Side-chain changes in a nanobody against an AsnC-family transcriptional regulator

A helical tyrosine marks the site examined here on an AsnC-family transcriptional regulator from Rhodobacterales, with glutamates, small hydrophobic residues and a strand nearby. All structures were modelled, and each effect on binding was computed from them rather than measured.

Target, possibly a single domain: MTTCVFVQIRCTPGTTYAVAEEIALREIHSELYSTSGEYDLLVKLYVPEGQDVGHFINEHMTGIKGLERTLTTLTFKAF

Starting nanobody: QVQLQESGGGLVQAGGSLRLTCALSERIGDFYILGWFRQPPGKEREFVASLSVYSGKTHYTDSVKGRFTISRDNAENTLYLQMNSLKTEDTAVYYCAARPLFGRGRPGQYDYWGQGTQVTVSS

Modelled complex:
Amino acid sequence: MTTCVFVQIRCTPGTTYAVAEEIALREIHSELYSTSGEYDLLVKLYVPEGQDVGHFINEHMTGIKGLERTLTTLTFKAF
Amino acid sequence: QVQLQESGGGLVQAGGSLRLTCALSERIGDFYILGWFRQPPGKEREFVASLSVYSGKTHYTDSVKGRFTISRDNAENTLYLQMNSLKTEDTAVYYCAARPLFGRGRPGQYDYWGQGTQVTVSS
Repeated sequence: MTTCVFVQIRCTPGTTYAVAEEIALREIHSELYSTSGEYDLLVKLYVPEGQDVGHFINEHMTGIKGLERTLTTLTFKAF
Repeated sequence: QVQLQESGGGLVQAGGSLRLTCALSERIGDFYILGWFRQPPGKEREFVASLSVYSGKTHYTDSVKGRFTISRDNAENTLYLQMNSLKTEDTAVYYCAARPLFGRGRPGQYDYWGQGTQVTVSS
């Protein structure tokens, strides 16, 4: 069973499209949105069962220029 | 509704080269990612390479870096995969695919897929 997580990404000003493009090229996400507020992007993804969530996200996000900060939200149950 | 059709597959000896072609039935939007996937015998379909229509940037799975090149011809609505230094483990059905950059994708899928072309690499 895979774990659904949401990652909010804060991008260096002017880099949001470039960050989004790189995420899409790497095949990381199931959904990707631009957002308002403190963060610029929202990524929905699934972590394979048994993998460390933090390590998985770090592994897949390494080297994306413009990615300043992330906030990961785990999910427990879909209603 | 874009339709995709692969061609160029075949039988080739290890160390050889092939060039796959994916014809798109019409011009796709600027905010699309075009990709190549493959399904080896008895395995699930796996990512090979991707290309952004907007920027031309590319990404490759580790096992094909330096050997495969994804490219595009805007005038012909055509996506290519140049495969060099082929190995027996590259044997698979190869699919081209397209999806939008932003928004909700269909669960686990690109929006548009070709029917696939067989590549067989003999030792």

Numbering is sequential along each chain, and residues belong to the nanobody unless assigned to the target. Each round was compared with the baseline, the best design up to that point.

Round 1. R104P, in CDR3, left computed binding about the same. The arginine had only grazed target E31 and Y33, and proline brushed these and target S30, so there was apparently little to lose.

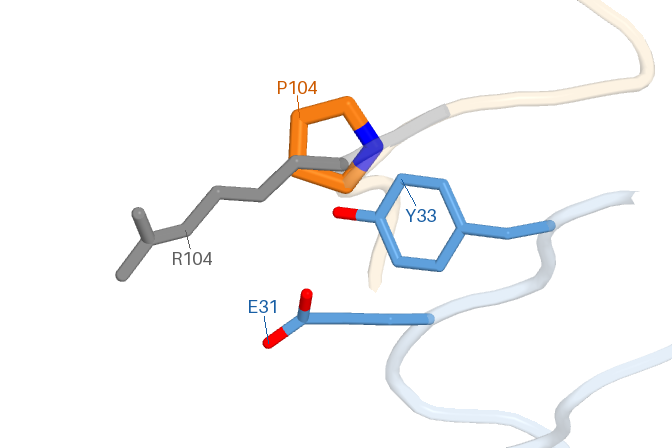
R104P beside target E31 and Y33, with the old side chain gray, the new one orange and target residues blue. These views use one predicted model apiece and draw its polar contacts as dashes; the text counts only contacts that most of the models share.

Round 2. With I33G, in CDR1, computed binding went down. Isoleucine had rested against A24 and L25 of the target helix, and the variant could not be placed reliably. Removing the side chain probably uncovered this hydrophobic patch and may have loosened the loop.

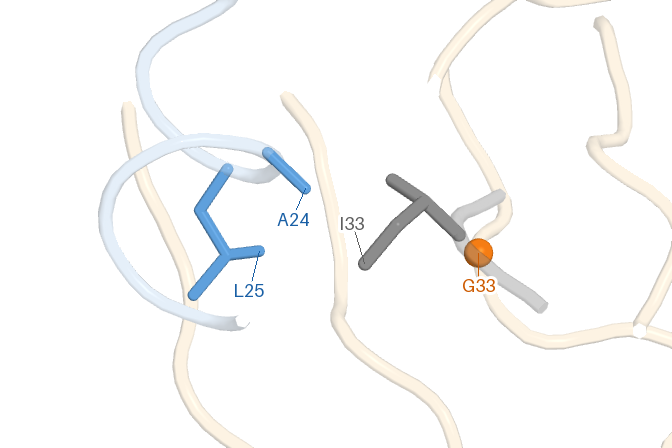
I33G laid onto the baseline pose, near target A24 and L25.

Round 3. R104K made no real difference to computed binding. Lysine lay against target E31 more firmly than arginine had, and P107 reached target E27 and I28, while R99 lost its hydrogen bond to target H29.

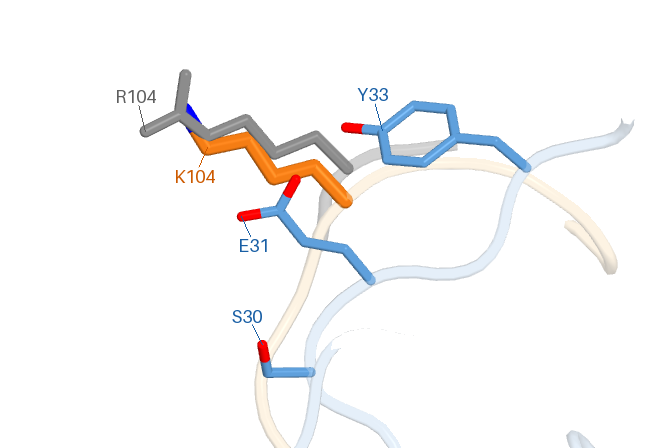
R104K with target S30, E31 and Y33.

Round 4. After F102I, in CDR3, computed binding held roughly level. The ring had touched target Y17, A20, L32 and Y33, whereas isoleucine only skimmed the last two. L101 gained contact with target Y17, which may have compensated.

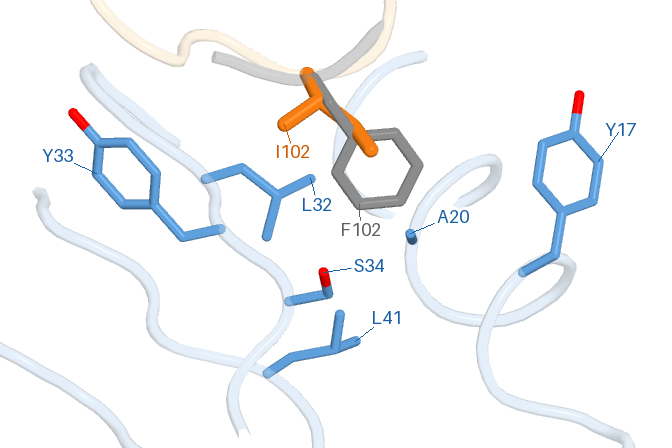
F102I among target Y17, A20, L32, Y33, S34 and L41.

Round 5. S55R, in CDR2, left computed binding essentially unchanged. The serine's hydrogen bond to target E21 gave way to one from the arginine's backbone, with some packing. Gains elsewhere, including Y54 against target Y17, came with losses at target L25, R26 and H29.

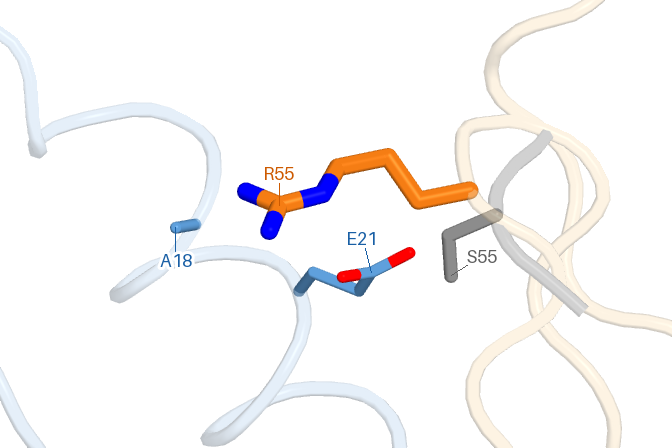
S55R near target A18 and E21.

Round 6. Computed binding stayed about level with R99D, in CDR3. Arginine had formed a salt bridge with target E27 and hydrogen bonds to target H29 and the A24 backbone, while aspartate made no lasting contact. New contacts from Y54 and L101 to target Y17 may have offset the loss.

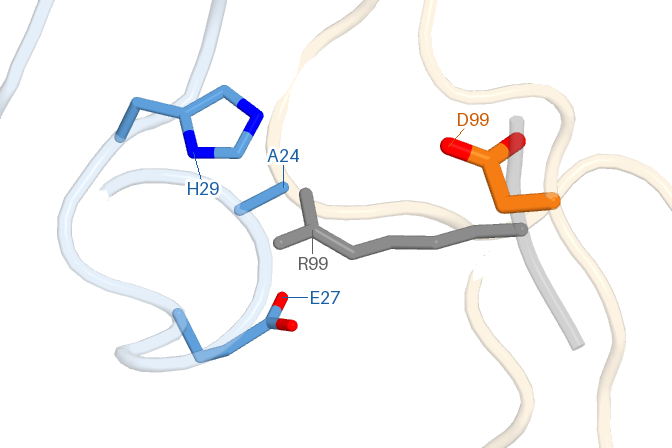
R99D with target A24, E27 and H29.

Round 7. S52T, in CDR2, sent computed binding sharply up and was carried forward. Threonine kept the hydrogen bond to target E21 and also reached target L25, presumably through its added methyl group. Y54 settled against target Y17 and E21, hydrogen-bonding to the latter through its backbone. These gains seemed to outweigh contacts lost by F47, S50 and H59.

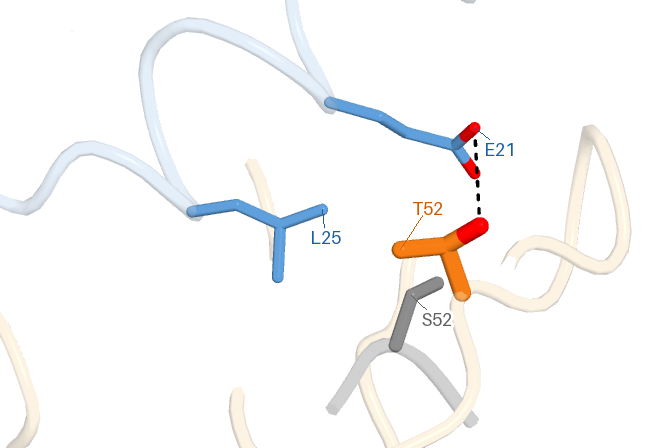
S52T beside target E21 and L25.

Round 8. With G105N, in CDR3, computed binding went up, and the change joined the baseline. Asparagine preserved the glycine's backbone pairing with target S30, lay against target H29 and S30, and hydrogen-bonded to the backbone of that histidine. Its short amide side chain appeared to suit the exposed main chain there. The G108 backbone also bonded to target E27.

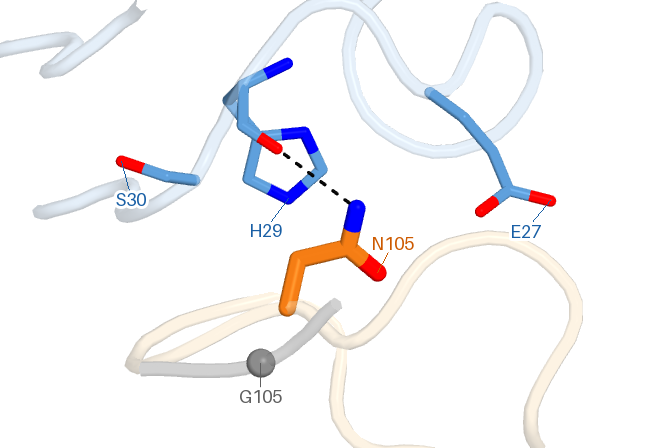
G105N with target E27, H29 and S30.

Round 9. Y54D, in CDR2, drove computed binding far down. The tyrosine's contacts with target Y17 and E21 were replaced by a negative charge close to that glutamate, and T52 lost its hydrogen bond to it. Both repulsion and lost aromatic packing probably contributed.

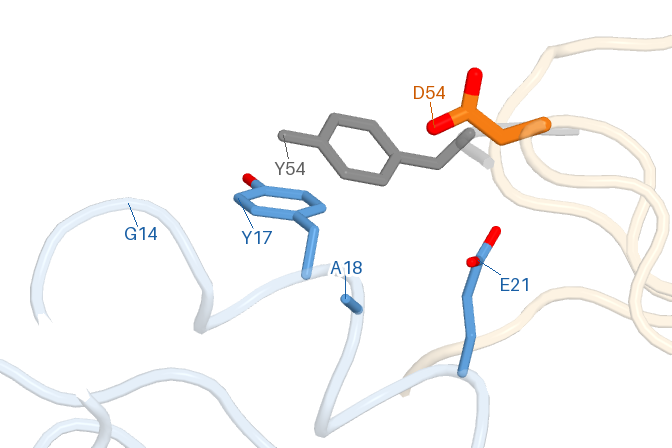
Y54D near target G14, Y17, A18 and E21.

Round 10. Computed binding fell steeply with S55N. Serine had bonded to target E21 through both backbone and hydroxyl, and the variant found no dependable position on the target. Size alone was an unlikely cause, since arginine had been tolerated in the starting design.

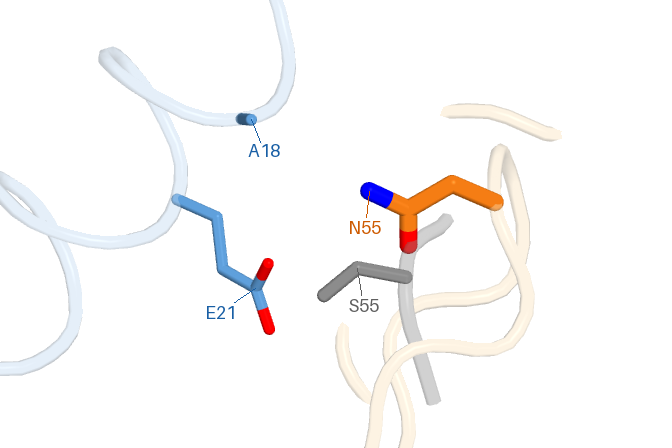
S55N with target A18 and E21.

Round 11. F102L brought a large drop in computed binding. In this baseline the ring spanned target Y17, A20, L32, Y33, S34 and L41, but leucine reached only L32 and Y33 of that pocket. New contacts from D30, F31 and Y54 did not make up for it. The ring may have mattered more than in round 4 because it now engaged more of the pocket.

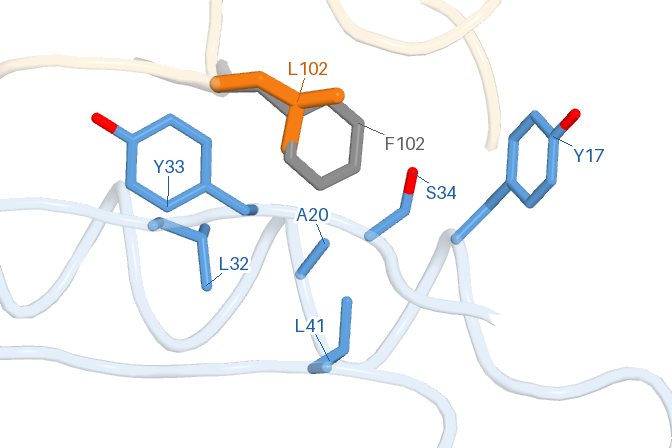
F102L among target Y17, A20, L32, Y33, S34 and L41.

Round 12. R104H hardly moved computed binding. Histidine rested on target E31, where arginine had only brushed target S30 and E31. As with proline and lysine, the result suggested a peripheral position.

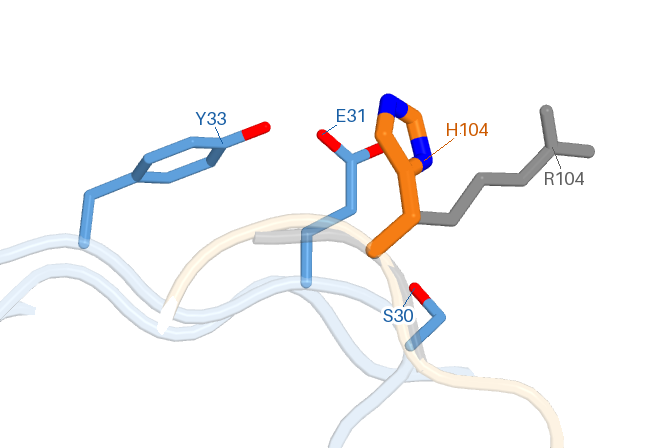
R104H beside target S30, E31 and Y33.

Round 13. With F102M, computed binding went far down. Like leucine, methionine retained only target L32 and Y33. A flexible hydrophobic chain apparently could not replace the broad ring between helix and strand in this baseline.

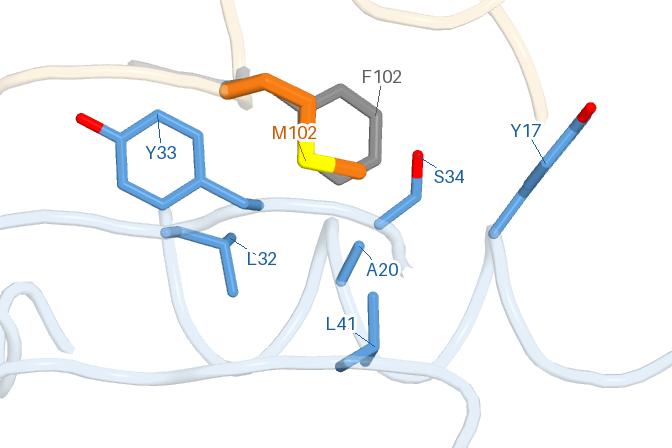
F102M among target Y17, A20, L32, Y33, S34 and L41.

Round 14. L101V, in CDR3, lowered computed binding greatly. Leucine had covered target A20, E21 and A24, while the shorter valine met only the glutamate. The pose shifted, F102 lost target Y33 and S34, and R99 lost its bond to the target A24 backbone, suggesting that leucine helped seat the loop.

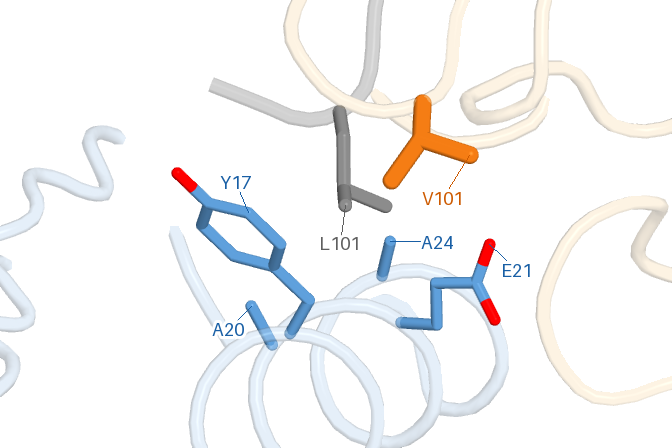
L101V with target Y17, A20, E21 and A24.

Round 15. F102L and G108E, made together in CDR3, took computed binding steeply down. Leucine kept only target L32 from the ring's contacts, and E108 lacked the glycine's backbone bond to target E27. F102L alone had already caused a large fall, so the share of G108E was unclear.

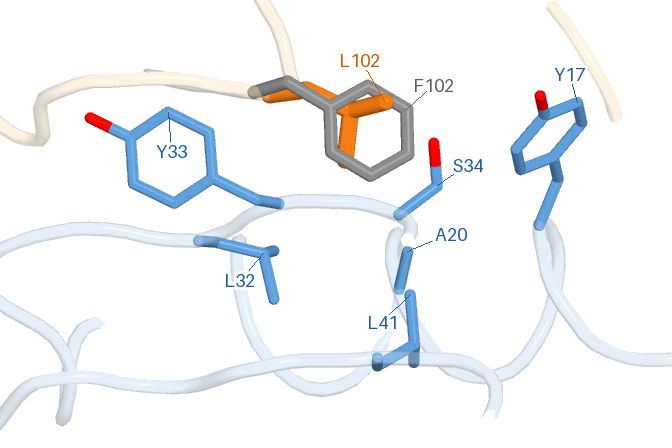
F102L among target Y17, A20, L32, Y33, S34 and L41.

Round 16. Computed binding dropped heavily after G103E, in CDR3. Glycine had paired backbone to backbone with L32 of the target strand, and the variant yielded no trustworthy arrangement. A side chain here may have crowded the strand or disfavored the required backbone shape.

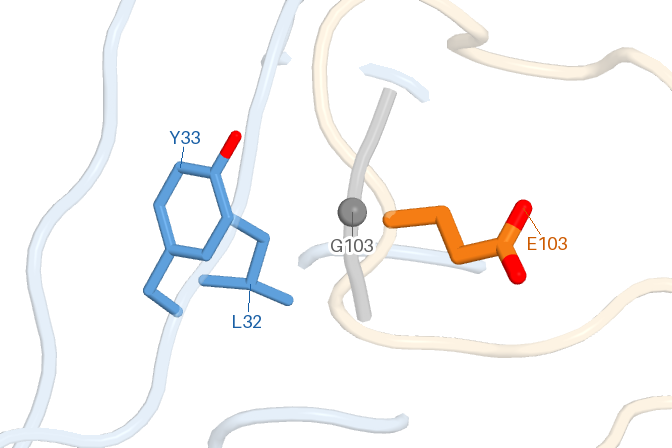
G103E laid onto the baseline pose, near target L32 and Y33.

Round 17. F31D in CDR1 and P107R in CDR3 together raised computed binding, and both were kept. Aspartate only grazed target Y17, where phenylalanine had packed, and arginine was as marginal at target E27 as proline had been. D30 gained contact with target Y17 and Y54 bonded to the target G14 backbone, while L101 lost target A24. These neighboring adjustments may explain the rise, but neither change could be credited alone.

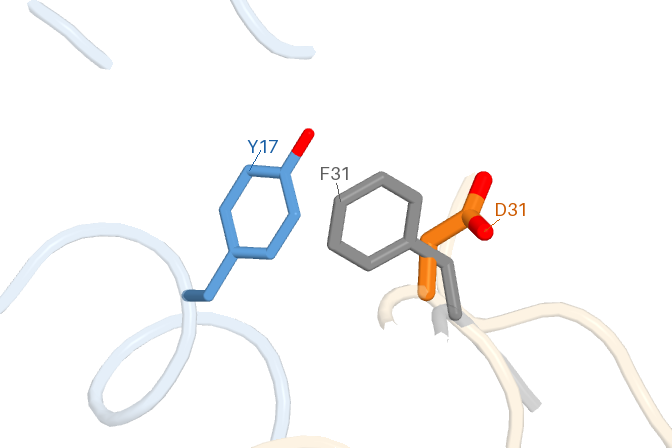
F31D beside target Y17.

Round 18. With F102H and G103L combined, computed binding went far down. Histidine lost the ring's packing and instead paired with the target L32 backbone, as G103 had done, while L103 held no stable contact. N105 also let go of target H29. The loop seemed to have slipped along the strand, though the two changes were not tested separately.

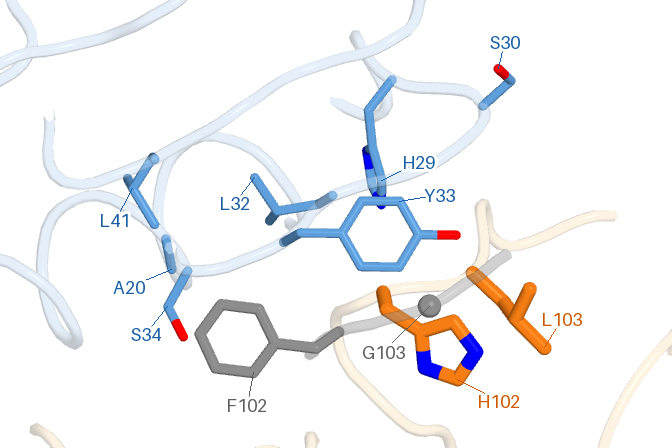
F102H and G103L with target A20, H29, S30, L32, Y33, S34 and L41.

The best design came from round 17 and carried F31D, S52T, G105N and P107R. Its computed binding was far above that of the start, and its interface was predicted with confidence.

Final nanobody: QVQLQESGGGLVQAGGSLRLTCALSERIGDDYILGWFRQPPGKEREFVASLTVYSGKTHYTDSVKGRFTISRDNAENTLYLQMNSLKTEDTAVYYCAARPLFGRNRRGQYDYWGQGTQVTVSS

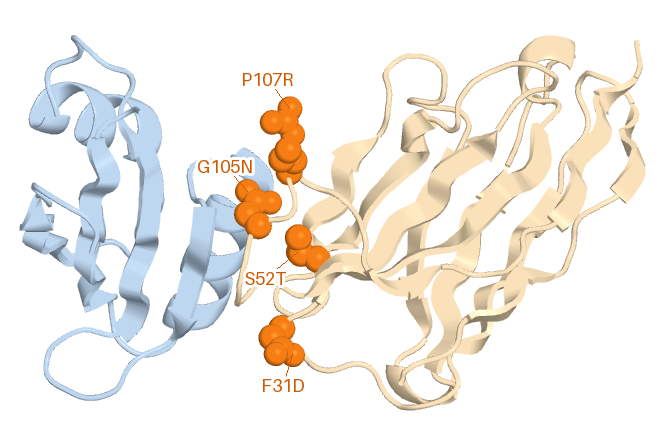
The final complex, with the target pale blue, the nanobody pale orange and side chains that differ from the start as orange spheres.

Along the target helix, the predictions favored small hydroxyl side chains around target E21: T52, which also reached target L25, and S55. They also favored an aromatic Y54 against target Y17, and hydrophobic cover from I33 and L101. Between helix and strand they preferred phenylalanine at 102, although isoleucine was tolerated in the starting design. Along the strand they favored glycine at 103 and asparagine at 105, pairing with the backbones of target L32 and S30.

Position 104 accepted varied side chains. R99 formed a salt bridge with target E27 but was dispensable in the starting design, and the final salt bridge from K57 to target E22 went untested. The predictions argued against an acidic residue at 54, asparagine at 55, shortening I33 or L101, replacing the F102 ring once it filled its pocket, and adding bulk at 103.